# Editing a nanobody against a HicB family protein

The target was a HicB family protein from Streptomyces, possibly a single domain of it.

Target sequence: MITYKATAERRGPFWVVRVDGLPEGEQNTTQGLTWTEAHENARDLVSLVLGIDDDPAAYAVELLLAEASGRTTPTH

Starting nanobody, numbered sequentially along the chain: QVQLVESGGGLVQTGDSLRLSCAASGRLSGIYMYGWFRQAPGKERELVAAIGVLRGRTYYADFAKGRFTISRDNAKNMLYLRMSSLKPEDTAVYYCAALNAGGVGSDPESDYYWGQGTQVTVSS

In silico complex, binder last:
Amino acid sequence: MITYKATAERRGPFWVVRVDGLPEGEQNTTQGLTWTEAHENARDLVSLVLGIDDDPAAYAVELLLAEASGRTTPTH
Amino acid sequence: QVQLVESGGGLVQTGDSLRLSCAASGRLSGIYMYGWFRQAPGKERELVAAIGVLRGRTYYADFAKGRFTISRDNAKNMLYLRMSSLKPEDTAVYYCAALNAGGVGSDPESDYYWGQGTQVTVSS
């Protein structure tokens, strides 16, 4: 079973999620109003981009907060 | 690179329905979500509804649930907001927005494109 890593950042009213490991040129970004919804949408993104069934036994998505380094915009 | 043009606003009465339209053009390939926001005089801009590009998943603010419907025509790049049971408190400028697929950690200001807005006024 393959696990796709995804990182989430709060932007306005949404968690914005980028999924790693998808083919170059394909959509890799989705969103959610809650953490749970963002995770569900990240799974949907993987399923649609790769053309695979949305089955918990087929693949997993690990949703992580964006690190508090230079990757989030901490100013202002 | 992305242009959004709203239309369909106007003066209506309490209880009326109204449909807003937004035409999107330009480089749309990086847009992952579209939305409607509104801003009443003296208030901050707030989300009304949003729709995801990939599966058309919809999101609504609490005040919009059951009264407003967001939809999108992918072939025409049109975004719609059908508003029913309108109330005076729905009076605002309504903005179409497109959210760009910037990487997580990119400049947040580059993530949104906004239209000019269309005025909706609901009289009692």

All structures and binding changes described here were predicted by computation, not measured.

## Step 1: Y32R and S106H

The Y32R and S106H edits severely compromised predicted affinity. Tyr32, in the binder's CDR1, had rested against target Val16, Thr29, Thr30 and Gln31, while Ser106 in CDR3 had hydrogen-bonded to target Arg11. The variant had no reliable docked position, and neither edit could be blamed alone. The starting sequence remained the working design.

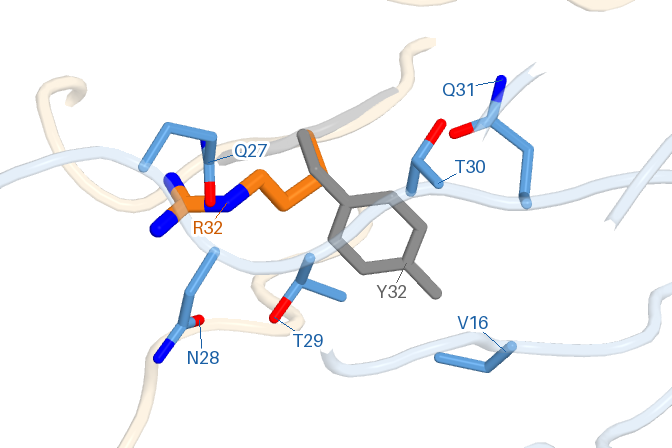
Y32R overlaid on the earlier pose near target Val16 and Thr29 to Gln31, with the old side chain gray, the new one orange and target residues blue. Dashes in these pictures mark polar contacts in a single prediction; a bond that most other predictions lack is treated as absent in the text.

## Step 2: Y32N and M33D

With Y32N and M33D, modelled binding diminished. Binder Met33 had lain against target Phe14 and Gln31, beside the patch covered by binder Tyr32. Two short polar side chains probably covered this surface poorly, although no dependable structure emerged to show it.

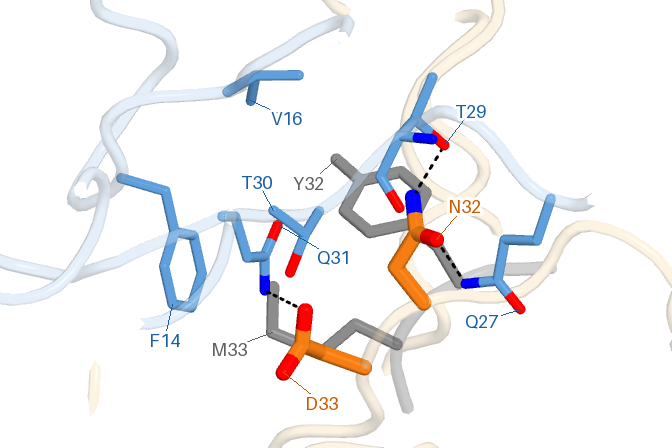
Y32N and M33D beside target Phe14, Val16 and Gln31.

## Step 3: A101L and G105S

For predicted binding, A101L with G105S was detrimental. In CDR3, Ala101 had touched target Thr29, and the Gly105 backbone had hydrogen-bonded to target Glu9. Larger residues may have crowded or reshaped the loop, but the variant's placement was uncertain.

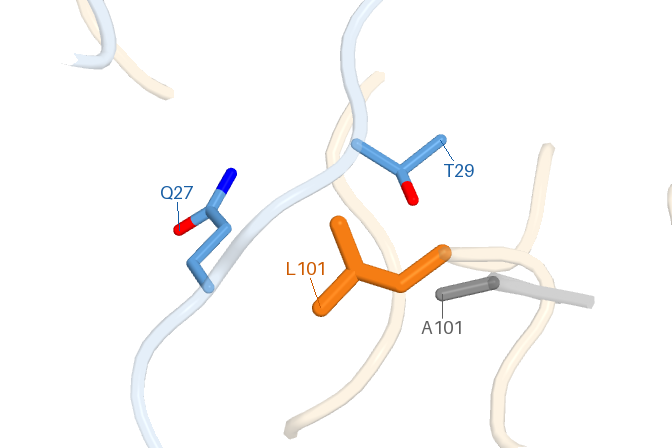
A101L near target Gln27 and Thr29.

## Step 4: D111Y

D111Y greatly weakened computed binding relative to the working design. Asp111 in CDR3 had formed a salt bridge with target Arg11. Tyrosine removed the charge and added a bulky ring, and either change might explain why the complex could no longer be modelled with confidence.

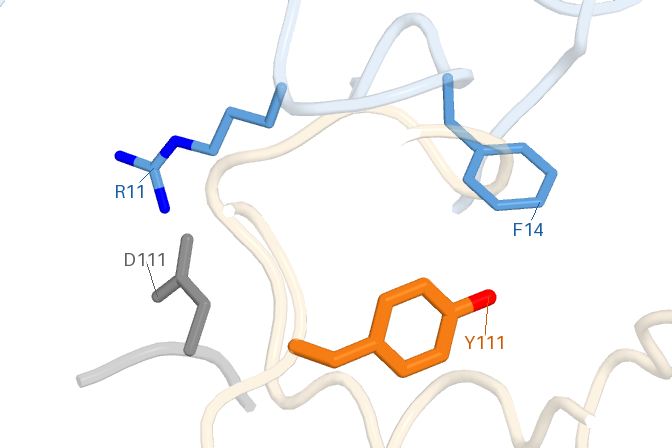
D111Y overlaid on the earlier pose, with target Arg11 and Phe14.

## Step 5: M33N

With M33N alone, predicted binding deteriorated. No trustworthy pose was found, but the single edit suggested that binder position 33 needed a nonpolar side chain. An amide is costly to strip of water and would be a poor substitute for methionine against target Phe14.

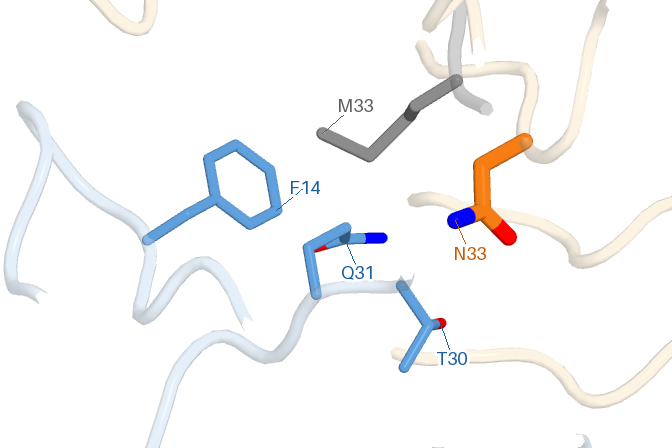
M33N beside target Phe14, Thr30 and Gln31.

## Step 6: Y32F and A101L

The sequence containing Y32F and A101L was predicted to bind more loosely. Both binder positions had touched target Thr29, and one lost a hydroxyl while the other gained bulk. Their effects could not be separated, and the binding geometry was unresolved. The working design was still the starting sequence.

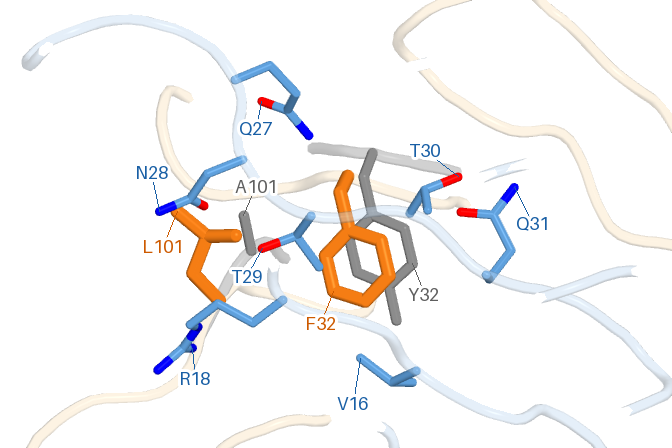
Y32F and A101L around target Val16, Gln27 and Thr29.

## Step 7: R57K and Y112K

The R57K and Y112K edits boosted predicted affinity, and both entered the working design. In CDR2, Arg57 had formed salt bridges with target Glu37 and Glu40 and a hydrogen bond with target Asn41. Lysine kept a positive charge against this acidic helix but engaged only Glu37. In CDR3, Tyr112 had grazed the target from Arg11 to Phe14, whereas Lys112 made no lasting contact. Binder Ala50 and Tyr59 also lost interactions, so the contacts did not explain the gain.

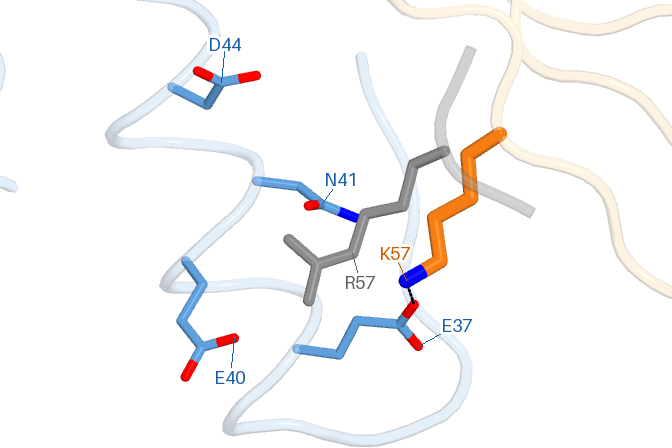
R57K facing target Glu37, Glu40 and Asn41.

## Step 8: P108W and K112Y

With P108W and K112Y, modelled binding was enhanced, and both were kept. Pro108 in CDR3 had made no stable contact, but tryptophan lay across target Arg11, Gly12 and Pro13. The restored binder Tyr112 only brushed target Phe14.

The pose shifted, bringing framework Phe37 and Leu47 against target Pro13 and moving binder Tyr32 from target Val16 to Gln27. A broad indole suits the exposed surface of a glycine-proline loop, which offered a plausible explanation, though neither edit was tested alone.

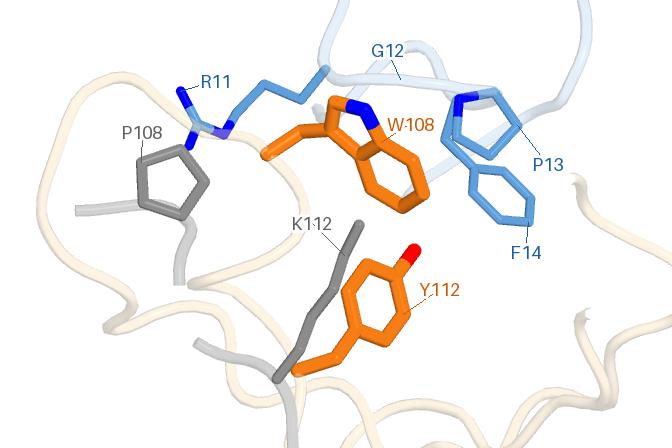
P108W and K112Y beside target Arg11 to Phe14, with the old binder overlaid on the new pose.

## Step 9: S106P and W108F

As far as predicted binding went, S106P with W108F was detrimental. Binder Phe108 left the target's Arg11 to Pro13 stretch and merely skimmed target Thr73, while Pro106 lost serine's faint contact with target Arg11. The pose moved, and framework packing on target Pro13 disappeared. The smaller ring, the stiffer backbone or both may have dislodged CDR3.

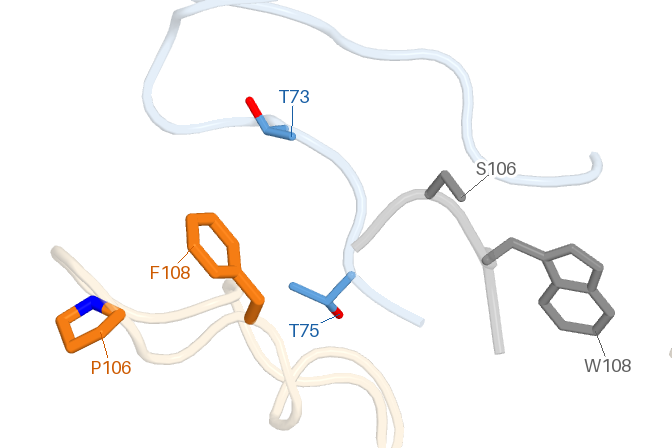
W108F and S106P with target Thr73 and Thr75, the old binder overlaid on the new pose.

## Step 10: A50W and S106E

A50W and S106E sharply weakened computed binding. Ala50 in CDR2 had lightly touched target Phe14, as binder Ser106 had touched target Arg11. An aromatic pair and a charge pair might look attractive, yet no convincing complex resulted. Tryptophan may have been too large for the space beside Phe14, although the glutamate could also have contributed.

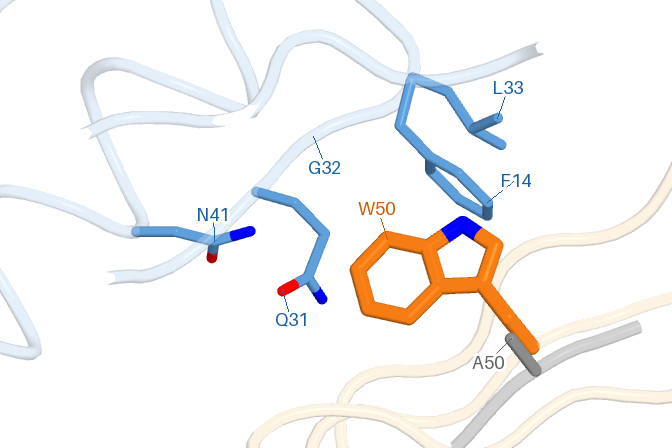
A50W near target Phe14, Gln31 and Leu33.

## Step 11: Y59F and G105H

With Y59F and G105H, predicted binding deteriorated greatly. Tyr59 in CDR2 had nestled against target Phe14, Leu33 and Glu37 while hydrogen-bonding to target Asn41 and the Gln31 backbone. Phenylalanine kept the packing but lost those bonds, and binder Lys57 lost its salt bridge. Binder His105 gained a backbone hydrogen bond to target Arg11, which glycine had only grazed. The missing hydroxyl was the likelier cause, though it was not isolated.

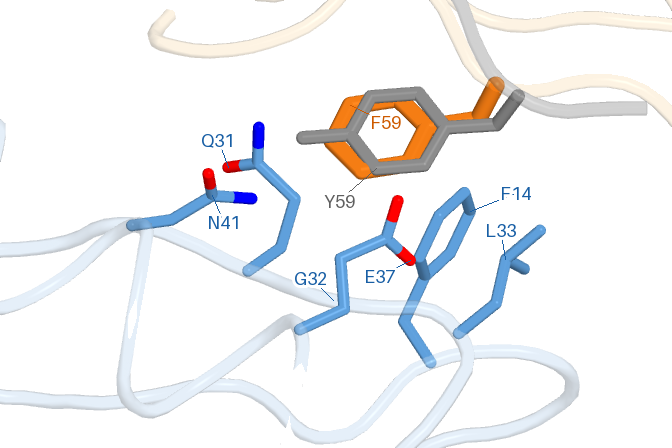
Y59F among target Phe14, Gln31, Leu33, Glu37 and Asn41.

## Step 12: A101Y and D111W

The sequence containing A101Y and D111W was predicted to bind far more loosely. Large rings replaced the binder's small alanine against target Thr29 and its aspartate paired with target Arg11. Crowding and loss of charge were both possible causes, with no reliable structure to distinguish them.

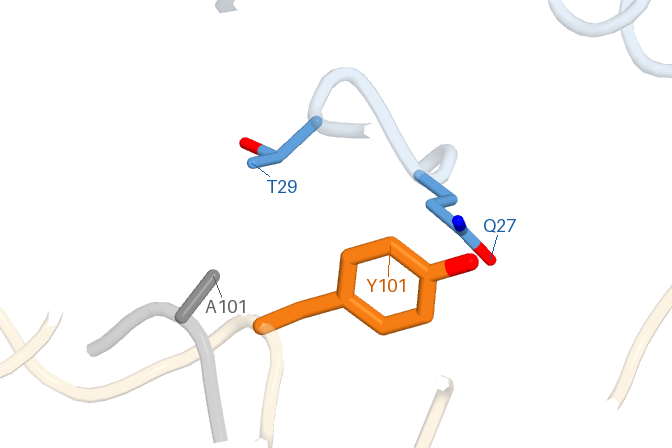
A101Y overlaid on the earlier pose, near target Gln27 and Thr29.

## Step 13: K57L and Y59I

The K57L and Y59I edits severely compromised expected affinity. Aliphatic side chains could reproduce neither the Lys57 salt bridge to target Glu37 nor the tyrosine's hydrogen bonds to target Gln31 and Asn41. The variant could not be placed confidently, but the result suggested that this patch needed polar partners as well as packing.

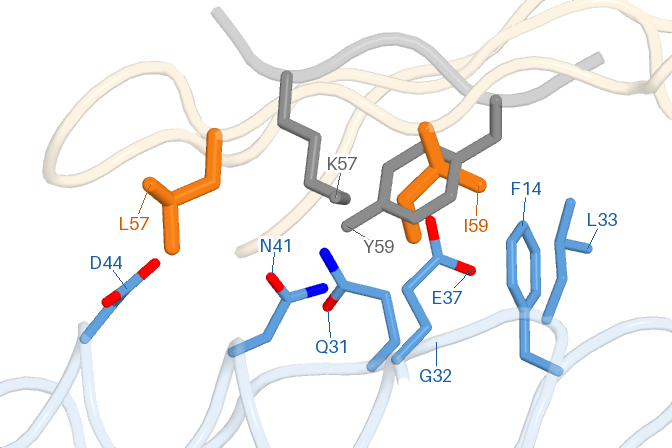
Y59I and K57L near target Phe14, Gln31, Glu37 and Asn41.

## Step 14: M33L

With M33L, modelled binding was enhanced, and the edit joined the working design from step 8. Binder Leu33 touched target Phe14 and Gln31, just as methionine had. Since the partners were unchanged, the gain may have come from a better fit or from leucine having less flexibility to lose on binding.

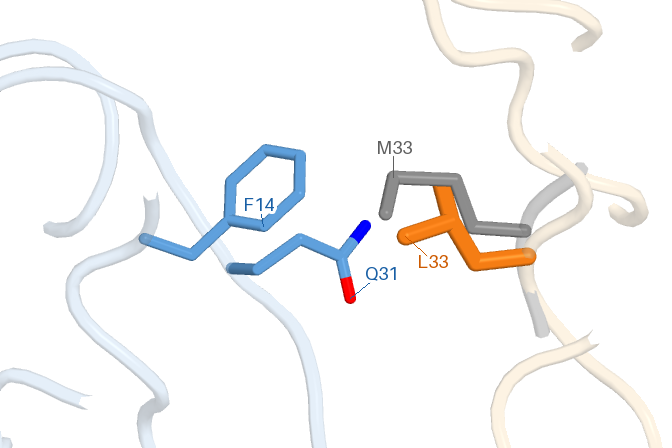
M33L against target Phe14 and Gln31.

## Step 15: V53S and G103S

For predicted binding, V53S with G103S was beneficial, and both were carried forward. Neither binder position had been in steady contact. Afterwards, Ser53 in CDR2 just reached target Gln27, and Ser103 in CDR3 still had no regular partner. Binder Leu54 gained packing on target Asn41, Asp44 and Leu45, while binder Arg55 lost its salt bridge to target Asp44. The benefit may therefore have been indirect, through a resettling of CDR2 on the helix.

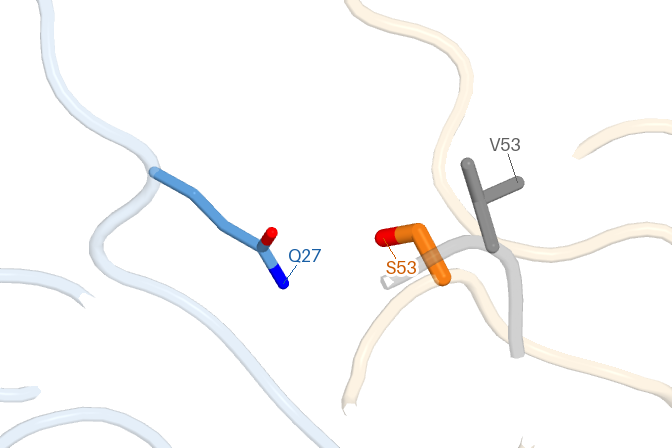
V53S near target Gln27.

## Step 16: Y32F

Y32F greatly weakened computed binding relative to the working design. Binder Tyr32 had leaned on target Gln27, whereas phenylalanine lay against target Val16, Thr29 and Gln31. Binder Leu54 also lost its newly gained helix contacts. Only a hydroxyl had been removed, which suggested that it helped position the ring and the neighboring loop.

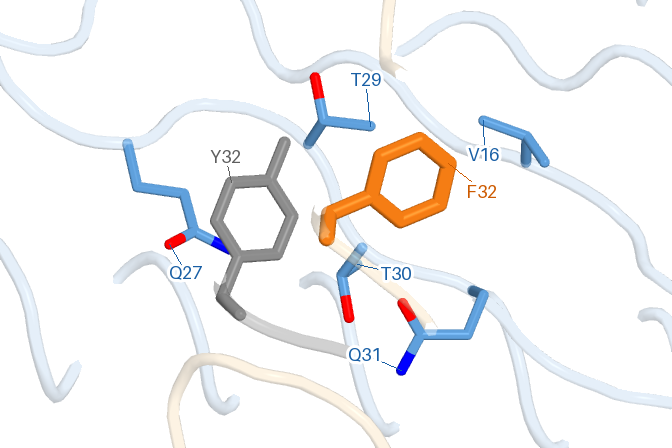
Y32F among target Val16, Gln27, Thr29 and Gln31.

## Step 17: Y32F and D111S

With Y32F and D111S, predicted binding deteriorated, and neither edit was kept. Binder Phe32 again left target Gln27, and Ser111 retained only a glancing contact with target Arg11 in place of the salt bridge. The pose shifted, and binder Gly105 lost its backbone bond to that arginine. Yet the setback was milder than with Y32F alone. The contacts did not explain this, and it cautioned against treating the salt bridge as indispensable.

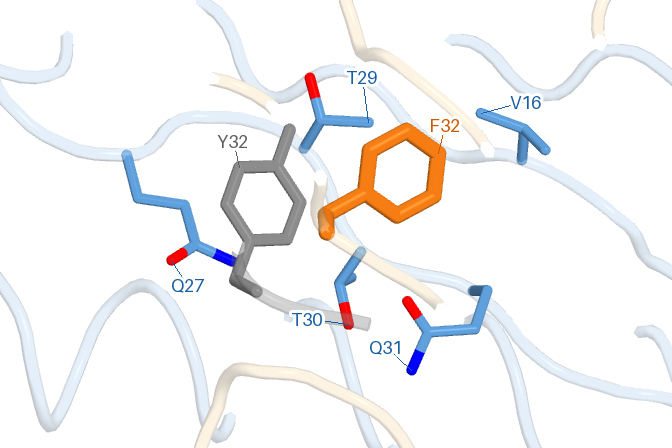
Y32F beside target Val16, Gln27 and Thr29 to Gln31.

## The final design and what the target favored

The best design was the one from step 15, carrying M33L, V53S, R57K, G103S and P108W. It was predicted to bind far better than the start, with a confidently modelled interface.

Final sequence: QVQLVESGGGLVQTGDSLRLSCAASGRLSGIYLYGWFRQAPGKERELVAAIGSLRGKTYYADFAKGRFTISRDNAKNMLYLRMSSLKPEDTAVYYCAALNAGSVGSDWESDYYWGQGTQVTVSS

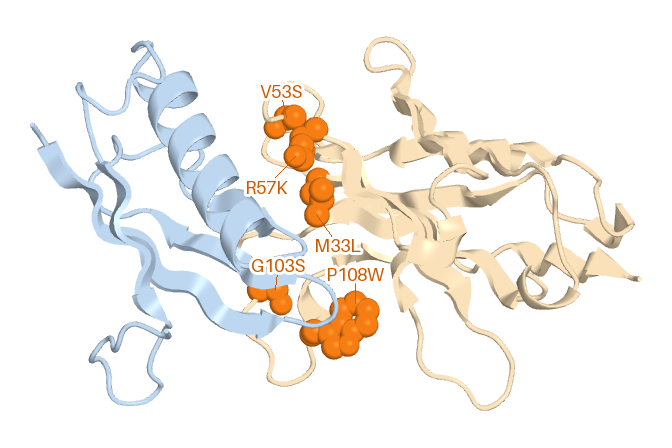
The final complex, with the target pale blue, the binder pale orange and side chains that differ from the start as orange spheres.

Around target Phe14 and Gln31, the predictions favored a nonpolar leucine at binder position 33 and a tyrosine at 59 that both packed and hydrogen-bonded. Near target Gln27, they favored tyrosine at 32, hydroxyl included. On the target helix, they favored a positive residue at 57 facing Glu37, with binder Leu54 supplying nonpolar packing. Along target Arg11 to Pro13, they favored a broad tryptophan at 108, supported by framework Phe37 and Leu47, CDR3 backbone hydrogen bonds and binder Asp111.

The predictions disfavored short polar residues at binder position 33, phenylalanine at 32 and bulky rings at 111. On the weaker evidence of paired edits, they also disfavored enlarging Ala50 or Ala101, shrinking Trp108 and replacing Tyr59.